A minibinder against a Vibrio cupin

The starting design is a helical minibinder of 89 residues, set against a cupin domain-containing protein from Vibrio parahaemolyticus. All structures and outcomes here are computed, and none has been checked by experiment.

Target: MLNMDFSQRVVIETGSQNWVASPSQGVWRKPLEREAKESGHVTSVVKYEAGSRFSPHFHPYGEEIFVLSGEFRDELGIYPTHTWLRSPHMSEHFPFVEEETVIWVKTGHFRSEVEWKCETLRT

Starting design: GLISRKEAAKMSKRELRRELRKYKRKYRRYLRQARAAESPKNIARYRKRVPGISKEDFRFYYYPDMGGSPKEAAKFLKLQVRLLKRALR

Co-folded model of the target and the binder:
């Protein structure tokens, strides 16, 4: 678990954190919040090297992005610096960037809402 | 996103068959990813970028990079396939 006690105030100067290489080429991460399981709530700062492209993937329990620098793209649109976007449970997209891009991203944070409202889980 | 029961009820049989084929293909893909996620091959590939990474740290970075758990995605895709099959009956 990383910073998952929501009764505690957390302040992180991300400029002083080191980037960690993720499994995808051209992708680097600074973790801010992380549940200790394979699924769950994740918050990170993510850097994409220029020209990074990704296979389409689903986001169980949703995704929320704020573009800190550069320009984030997918098949649905172009999102310049200071764009906020929210994608619902099990959205799928094909993300890519042309220039180096840094985002703040949160995934898996709609779990409680999805579990009590989702009809597909009961049928 | 996923297709709800109400949305599926409004779809033609042809549309339902098209969506069913699409979601079956996606389900099989994510099921394969879920089965291979912590395989020695995937761990070894990541270790080329981060030599000596522990299995715990591999899991810490791997699943967010996948957009979440491929096992969870496969679970929801299987439920989607089931819903579409019922709508076709």

The binder's fourth helix lies across the target's strands, with F60 on target P31 and R34, Y61 on target V20, R29 and P31, and D65 hydrogen-bonded to target S22 and S24. From the third helix, Y46 and R49 hold the target loop around P23. The second helix meets target F58 and E92, and the fifth covers target Y61, H89 and M90.

In the first trial, L2V+D65E+F76I, the modelled interface is less stable than the starting one. The longer E65 forms a salt bridge with target R29 but gives up target S24, and binder Y46 loses contact with target A21 and S22. V2 and I76 keep their predecessors' partners, so a looser hold on that loop may be the cost.

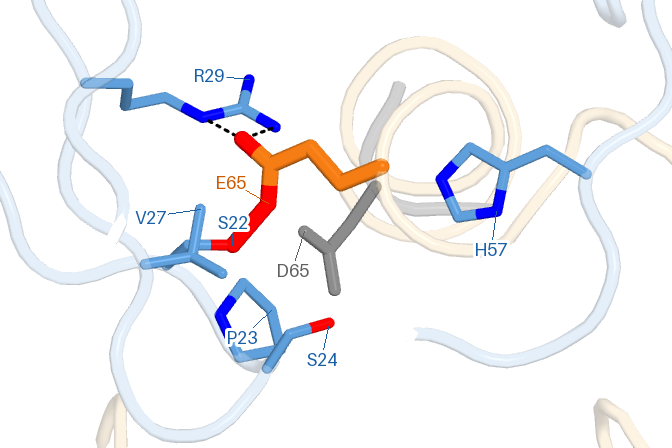
D65E near target S22, S24, R29 and H57, with the old side chain gray, the new one orange and target residues blue. Each close-up shows one of several predicted models, with close polar atoms joined by dashes; the text goes by what most predictions agree on, which may be fewer bonds.

Under R59K+P64A+E72D, predicted binding is better. Binder K59 trades a backbone hydrogen bond to target R34 for a salt bridge with target E38. A64 leaves target R34 and V42 to rest on target R29, bonding to it through its own backbone. D72 loses a hydrogen bond to target Y61 but pairs with target R111. Better charge matching plausibly helps, though no single change is isolated. All three are carried forward as the running best.

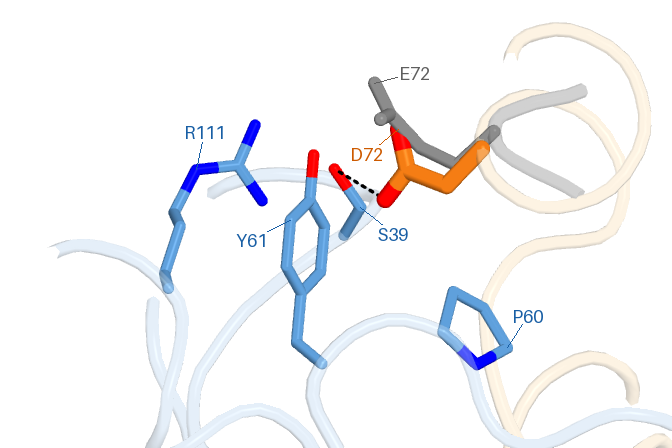
E72D beside target S39, P60, Y61 and R111.

The next entry, Y46D+V50T+D65E, is a predicted regression from the running best. Binder Y46 lay along target A21, S22 and P23, and the small, charged D46 makes no lasting contact. T50 settles on target A21 and S22, while E65 keeps the polar bonds of D65. The missing ring is a likely cause.

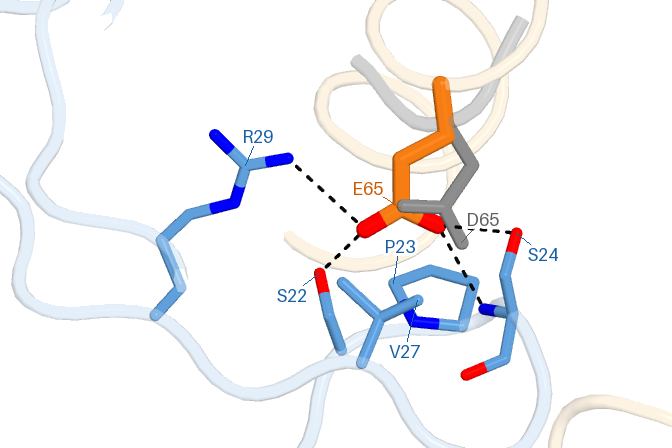
D65E with target S22, P23, S24, V27 and R29.

Introduced into this binder, R49F+E56F+Y61L+Y63P is a large setback for predicted binding. F49 cannot supply arginine's hydrogen bonds to target S22 and Q25. L61 keeps target P23 but no longer reaches V20, R29 or P31. Neither F56 nor P63 holds the target, and proline may also distort the fourth helix.

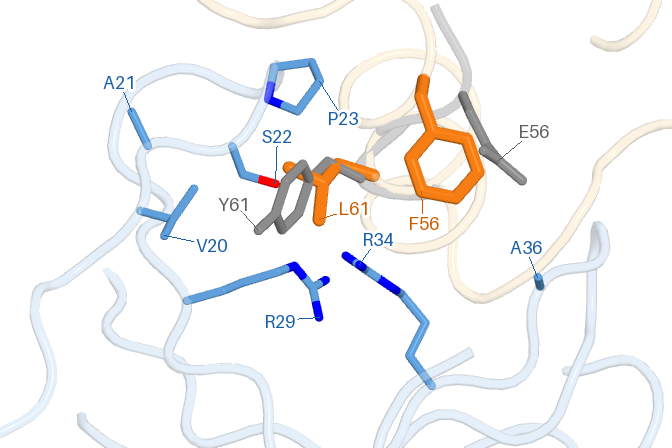
Y61L and E56F with target V20, P23, R29 and R34.

With K26Y+E56D+L83F, computed binding is about the same, and the running best stands. Binder Y26 still leans on target F58 but lacks lysine's salt bridge to target E92. D56 gains a backbone hydrogen bond to target R34 and contact with K37, while F83 only grazes target T120. Either the lost bridge matters little or the gains offset it.

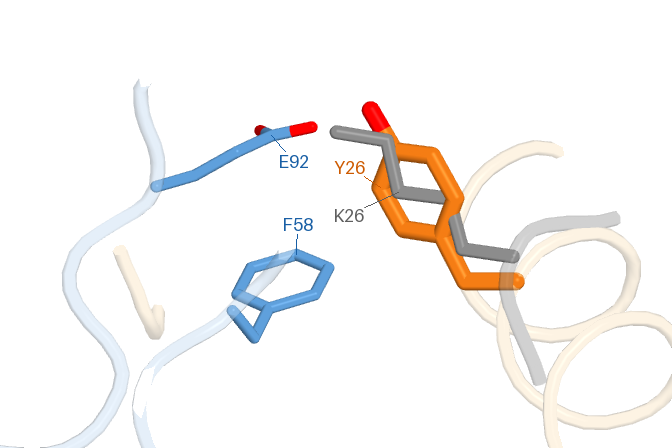
K26Y beside target F58 and E92.

The interface after L2F+D57H+Y63L is predicted to be less stable. Binder F2 and L63 keep the same partners, target M90 and E38 respectively. H57, however, lacks the negative charge that paired with target R34, and binder D72 also parts from target R111. These lost salt bridges may explain the decline.

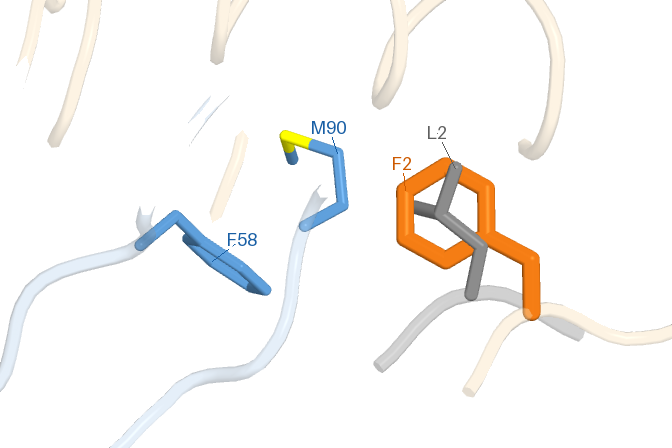
L2F beside target F58 and M90.

Under K26H+A44K+Y63I, predicted binding is essentially unaffected, and nothing is carried forward. Binder H26 stays on target F58 without bridging to E92, again suggesting that this bridge is dispensable. Position 44 remains off the interface, and I63 touches target E38 as tyrosine did.

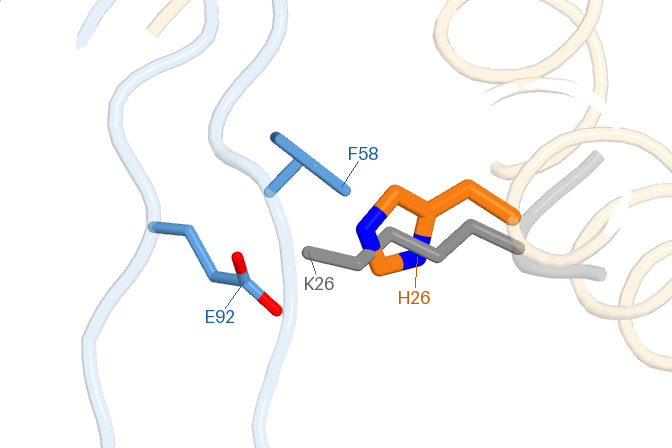
K26H beside target F58 and E92.

The trial of Y30Q+F60D+G68M gives a predicted regression. Binder Q30 scarcely meets target F58, where tyrosine offered both ring contact and a hydrogen bond to the backbone. D60 pairs with target R34 but leaves V42, and M68 reaches target S39 and G40. The new contacts seem a poor exchange for the aromatic ones.

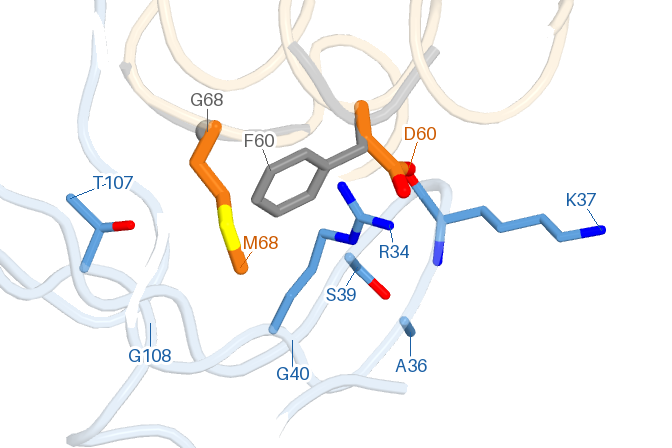
F60D and G68M with target R34, K37, S39 and G40.

Introducing Q33Y+A37M+P40E+E56D is a predicted improvement for binding. Binder D56 bonds to target R34 through its backbone and forms a salt bridge with target K37. M37 reaches target E38, Y33 brushes target S55, and E40 makes no stable contact. The unchanged binder Y63 now hydrogen-bonds to the backbone of target A36 and S39. A closer fit around this loop plausibly accounts for the gain, but E56D brought no net benefit with its earlier companions and cannot take sole credit. All four changes join the running best.

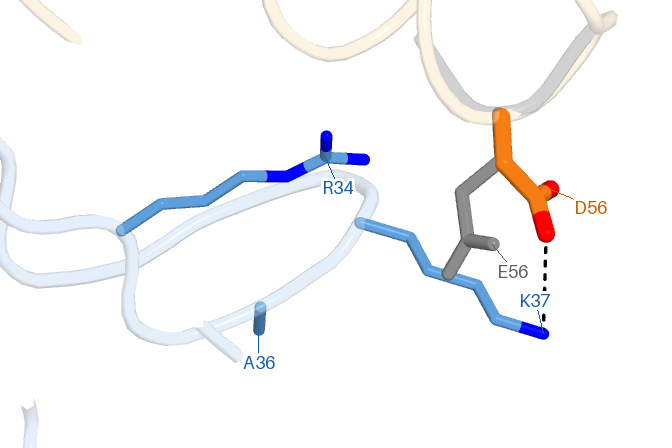
E56D with target R34, A36 and K37.

On making M37R+R49Q+M66I, predicted binding suffers greatly. Binder R37 drops methionine's contact with target E38, despite their opposite charges. The shorter, neutral Q49 loses arginine's hydrogen bonds to the backbone of target S22 and P23, so the grip appears to loosen on both loops. Position 66 is marginal before and after.

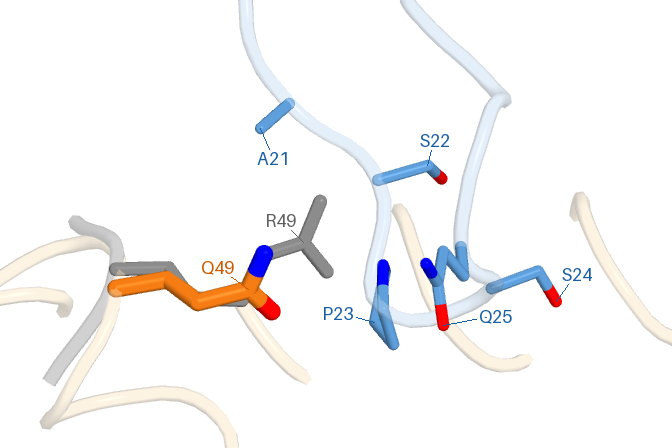
R49Q beside the target loop from A21 to Q25.

The modelled interface after K59E+F60K+D72E+F76P is far less stable. Binder E59 switches its salt bridge from target E38 to K37, and K60 leaves target P31 and V42. E72 keeps target R111, while P76 loses target H89 and may disturb the fifth helix. The whole binder shifts, making blame hard to assign.

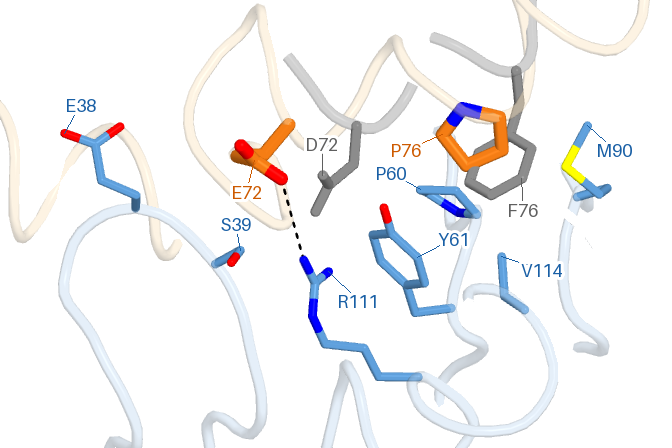
F76P and D72E with target E38, P60, Y61, M90, R111 and V114.

Under F60L+Y63N+D65T, binding is predicted to be much worse. Binder L60 retains only target R34, suggesting that a hydrophobic side chain needs a ring's breadth to cover P31 and V42 too. N63 loses tyrosine's hold on the target's A36 to S39 loop. The uncharged T65 gives up both the hydrogen bonds to target S22 and S24 and the salt bridge to target R29.

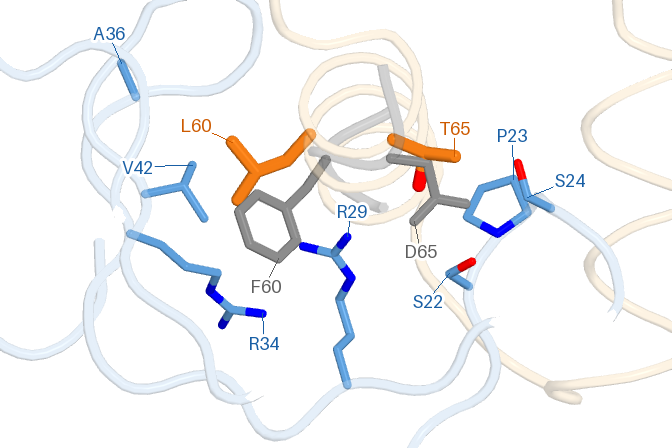
D65T and F60L with target S22, S24, R29, R34 and V42.

The entry Y30F+R49K+K59I+A73L is a large predicted regression. Without its hydroxyl, binder F30 cannot bond to the backbone of target F58, and it loses contact altogether. I59 cannot form a salt bridge with target E38, and the bulkier L73 extends to target F58. K49 preserves arginine's hydrogen bonds, so the contacts point more toward positions 30 and 59.

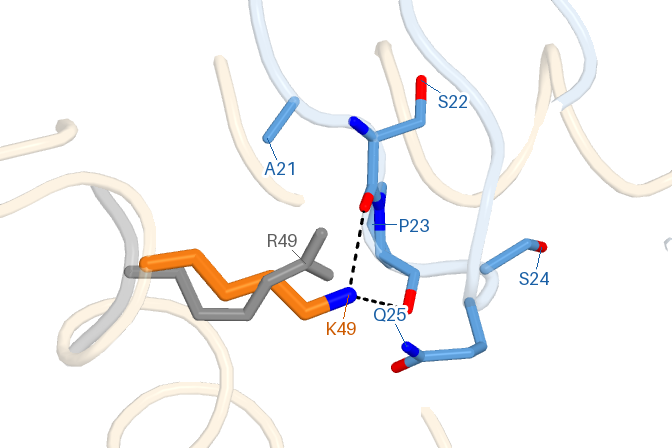
R49K beside the target loop from A21 to Q25.

Introduced together, R49Q+F60T+Y62F+G67E are a major setback for expected binding. Binder Q49 again loses the bonds to the target's loop backbone. T60 gains a backbone bond with target K37 but abandons P31 and V42, while F62 settles on target P23. E67 brings a negative charge close to target E63, probably adding repulsion.

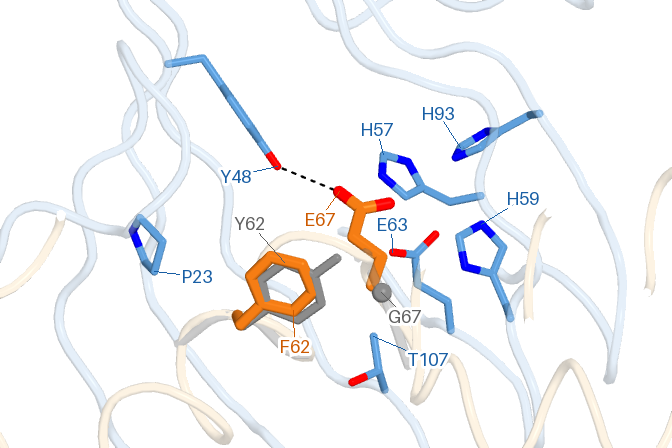
G67E and Y62F with target P23, H59 and E63.

As for Y23N+G67D+G68Q, predicted binding suffers. Binder N23 gives up only a glancing contact with target F58. D67 and Q68 make hydrogen bonds involving target H59, G40 and T107, yet D67 also lies near target E63. Repulsion, or the loss of glycine's flexibility in this binder loop, may outweigh those bonds.

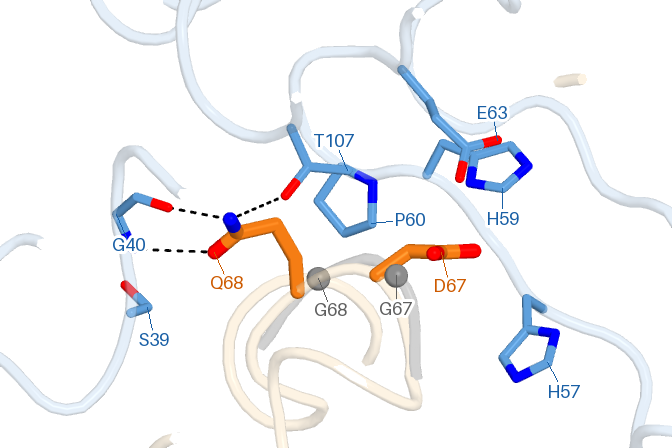
G67D and G68Q with target G40, H59, P60, E63 and T107.

After Y46F+Y61L+K71E+F76R, the interface is predicted to be far less stable. Binder F46 keeps its packing but loses the hydrogen bond to target A21, and L61 no longer reaches target R29 or P31. E71 breaks the salt bridge with target E38. R76 retains only target M90, where phenylalanine also covered target Y61, H89 and V114, suggesting that this largely hydrophobic patch suits a ring better than a charge.

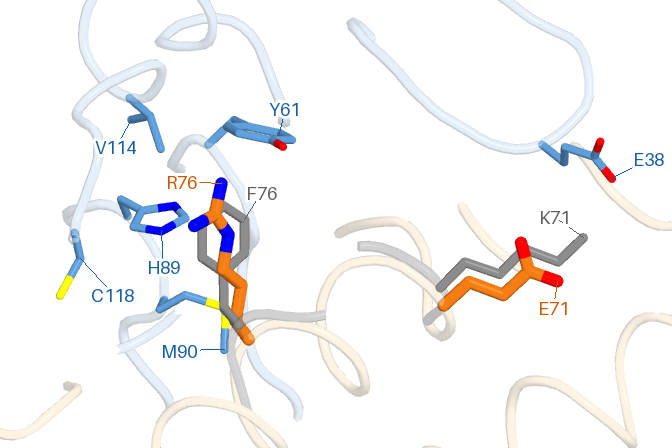
F76R and K71E with target E38, Y61, H89, M90 and V114.

The best design overall combines Q33Y+A37M+P40E+E56D+R59K+P64A+E72D. Its interface is confidently modelled, and its predicted binding is far better than the start's.

Final design: GLISRKEAAKMSKRELRRELRKYKRKYRRYLRYARAMESEKNIARYRKRVPGISKDDFKFYYYADMGGSPKDAAKFLKLQVRLLKRALR

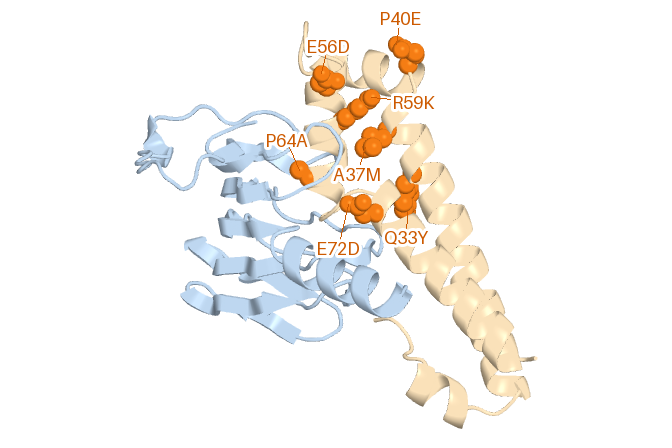
The final complex, with the target pale blue, the binder pale orange and side chains that differ from the start as orange spheres.

Because changes always came in groups, what this target wants from each position is an inference. The predictions favor binder rings on its hydrophobic patches: F60 over target P31 and V42, Y61 over target V20, P23 and P31, and F76 against target Y61 and M90. They favor tyrosine at binder positions 30 and 46, where the hydroxyl can reach the target's backbone. Y63 does likewise in the final design, although isoleucine was tolerated there earlier. Binder R49 and D65 suit the loop around target S22, and every trial replacing either fared worse.

The predictions also favor matched charges, with binder D56, D57, D65 and D72 facing target K37, R34, R29 and R111 respectively, and binder K59 and K71 facing target E38. The favored design has methionine at binder position 37 and a small alanine at 64, while position 26 tolerates lysine, tyrosine or histidine. The predictions disfavor shrinking the central aromatics, putting proline at binder position 63 or 76, and replacing binder G67 with an acid next to target E63.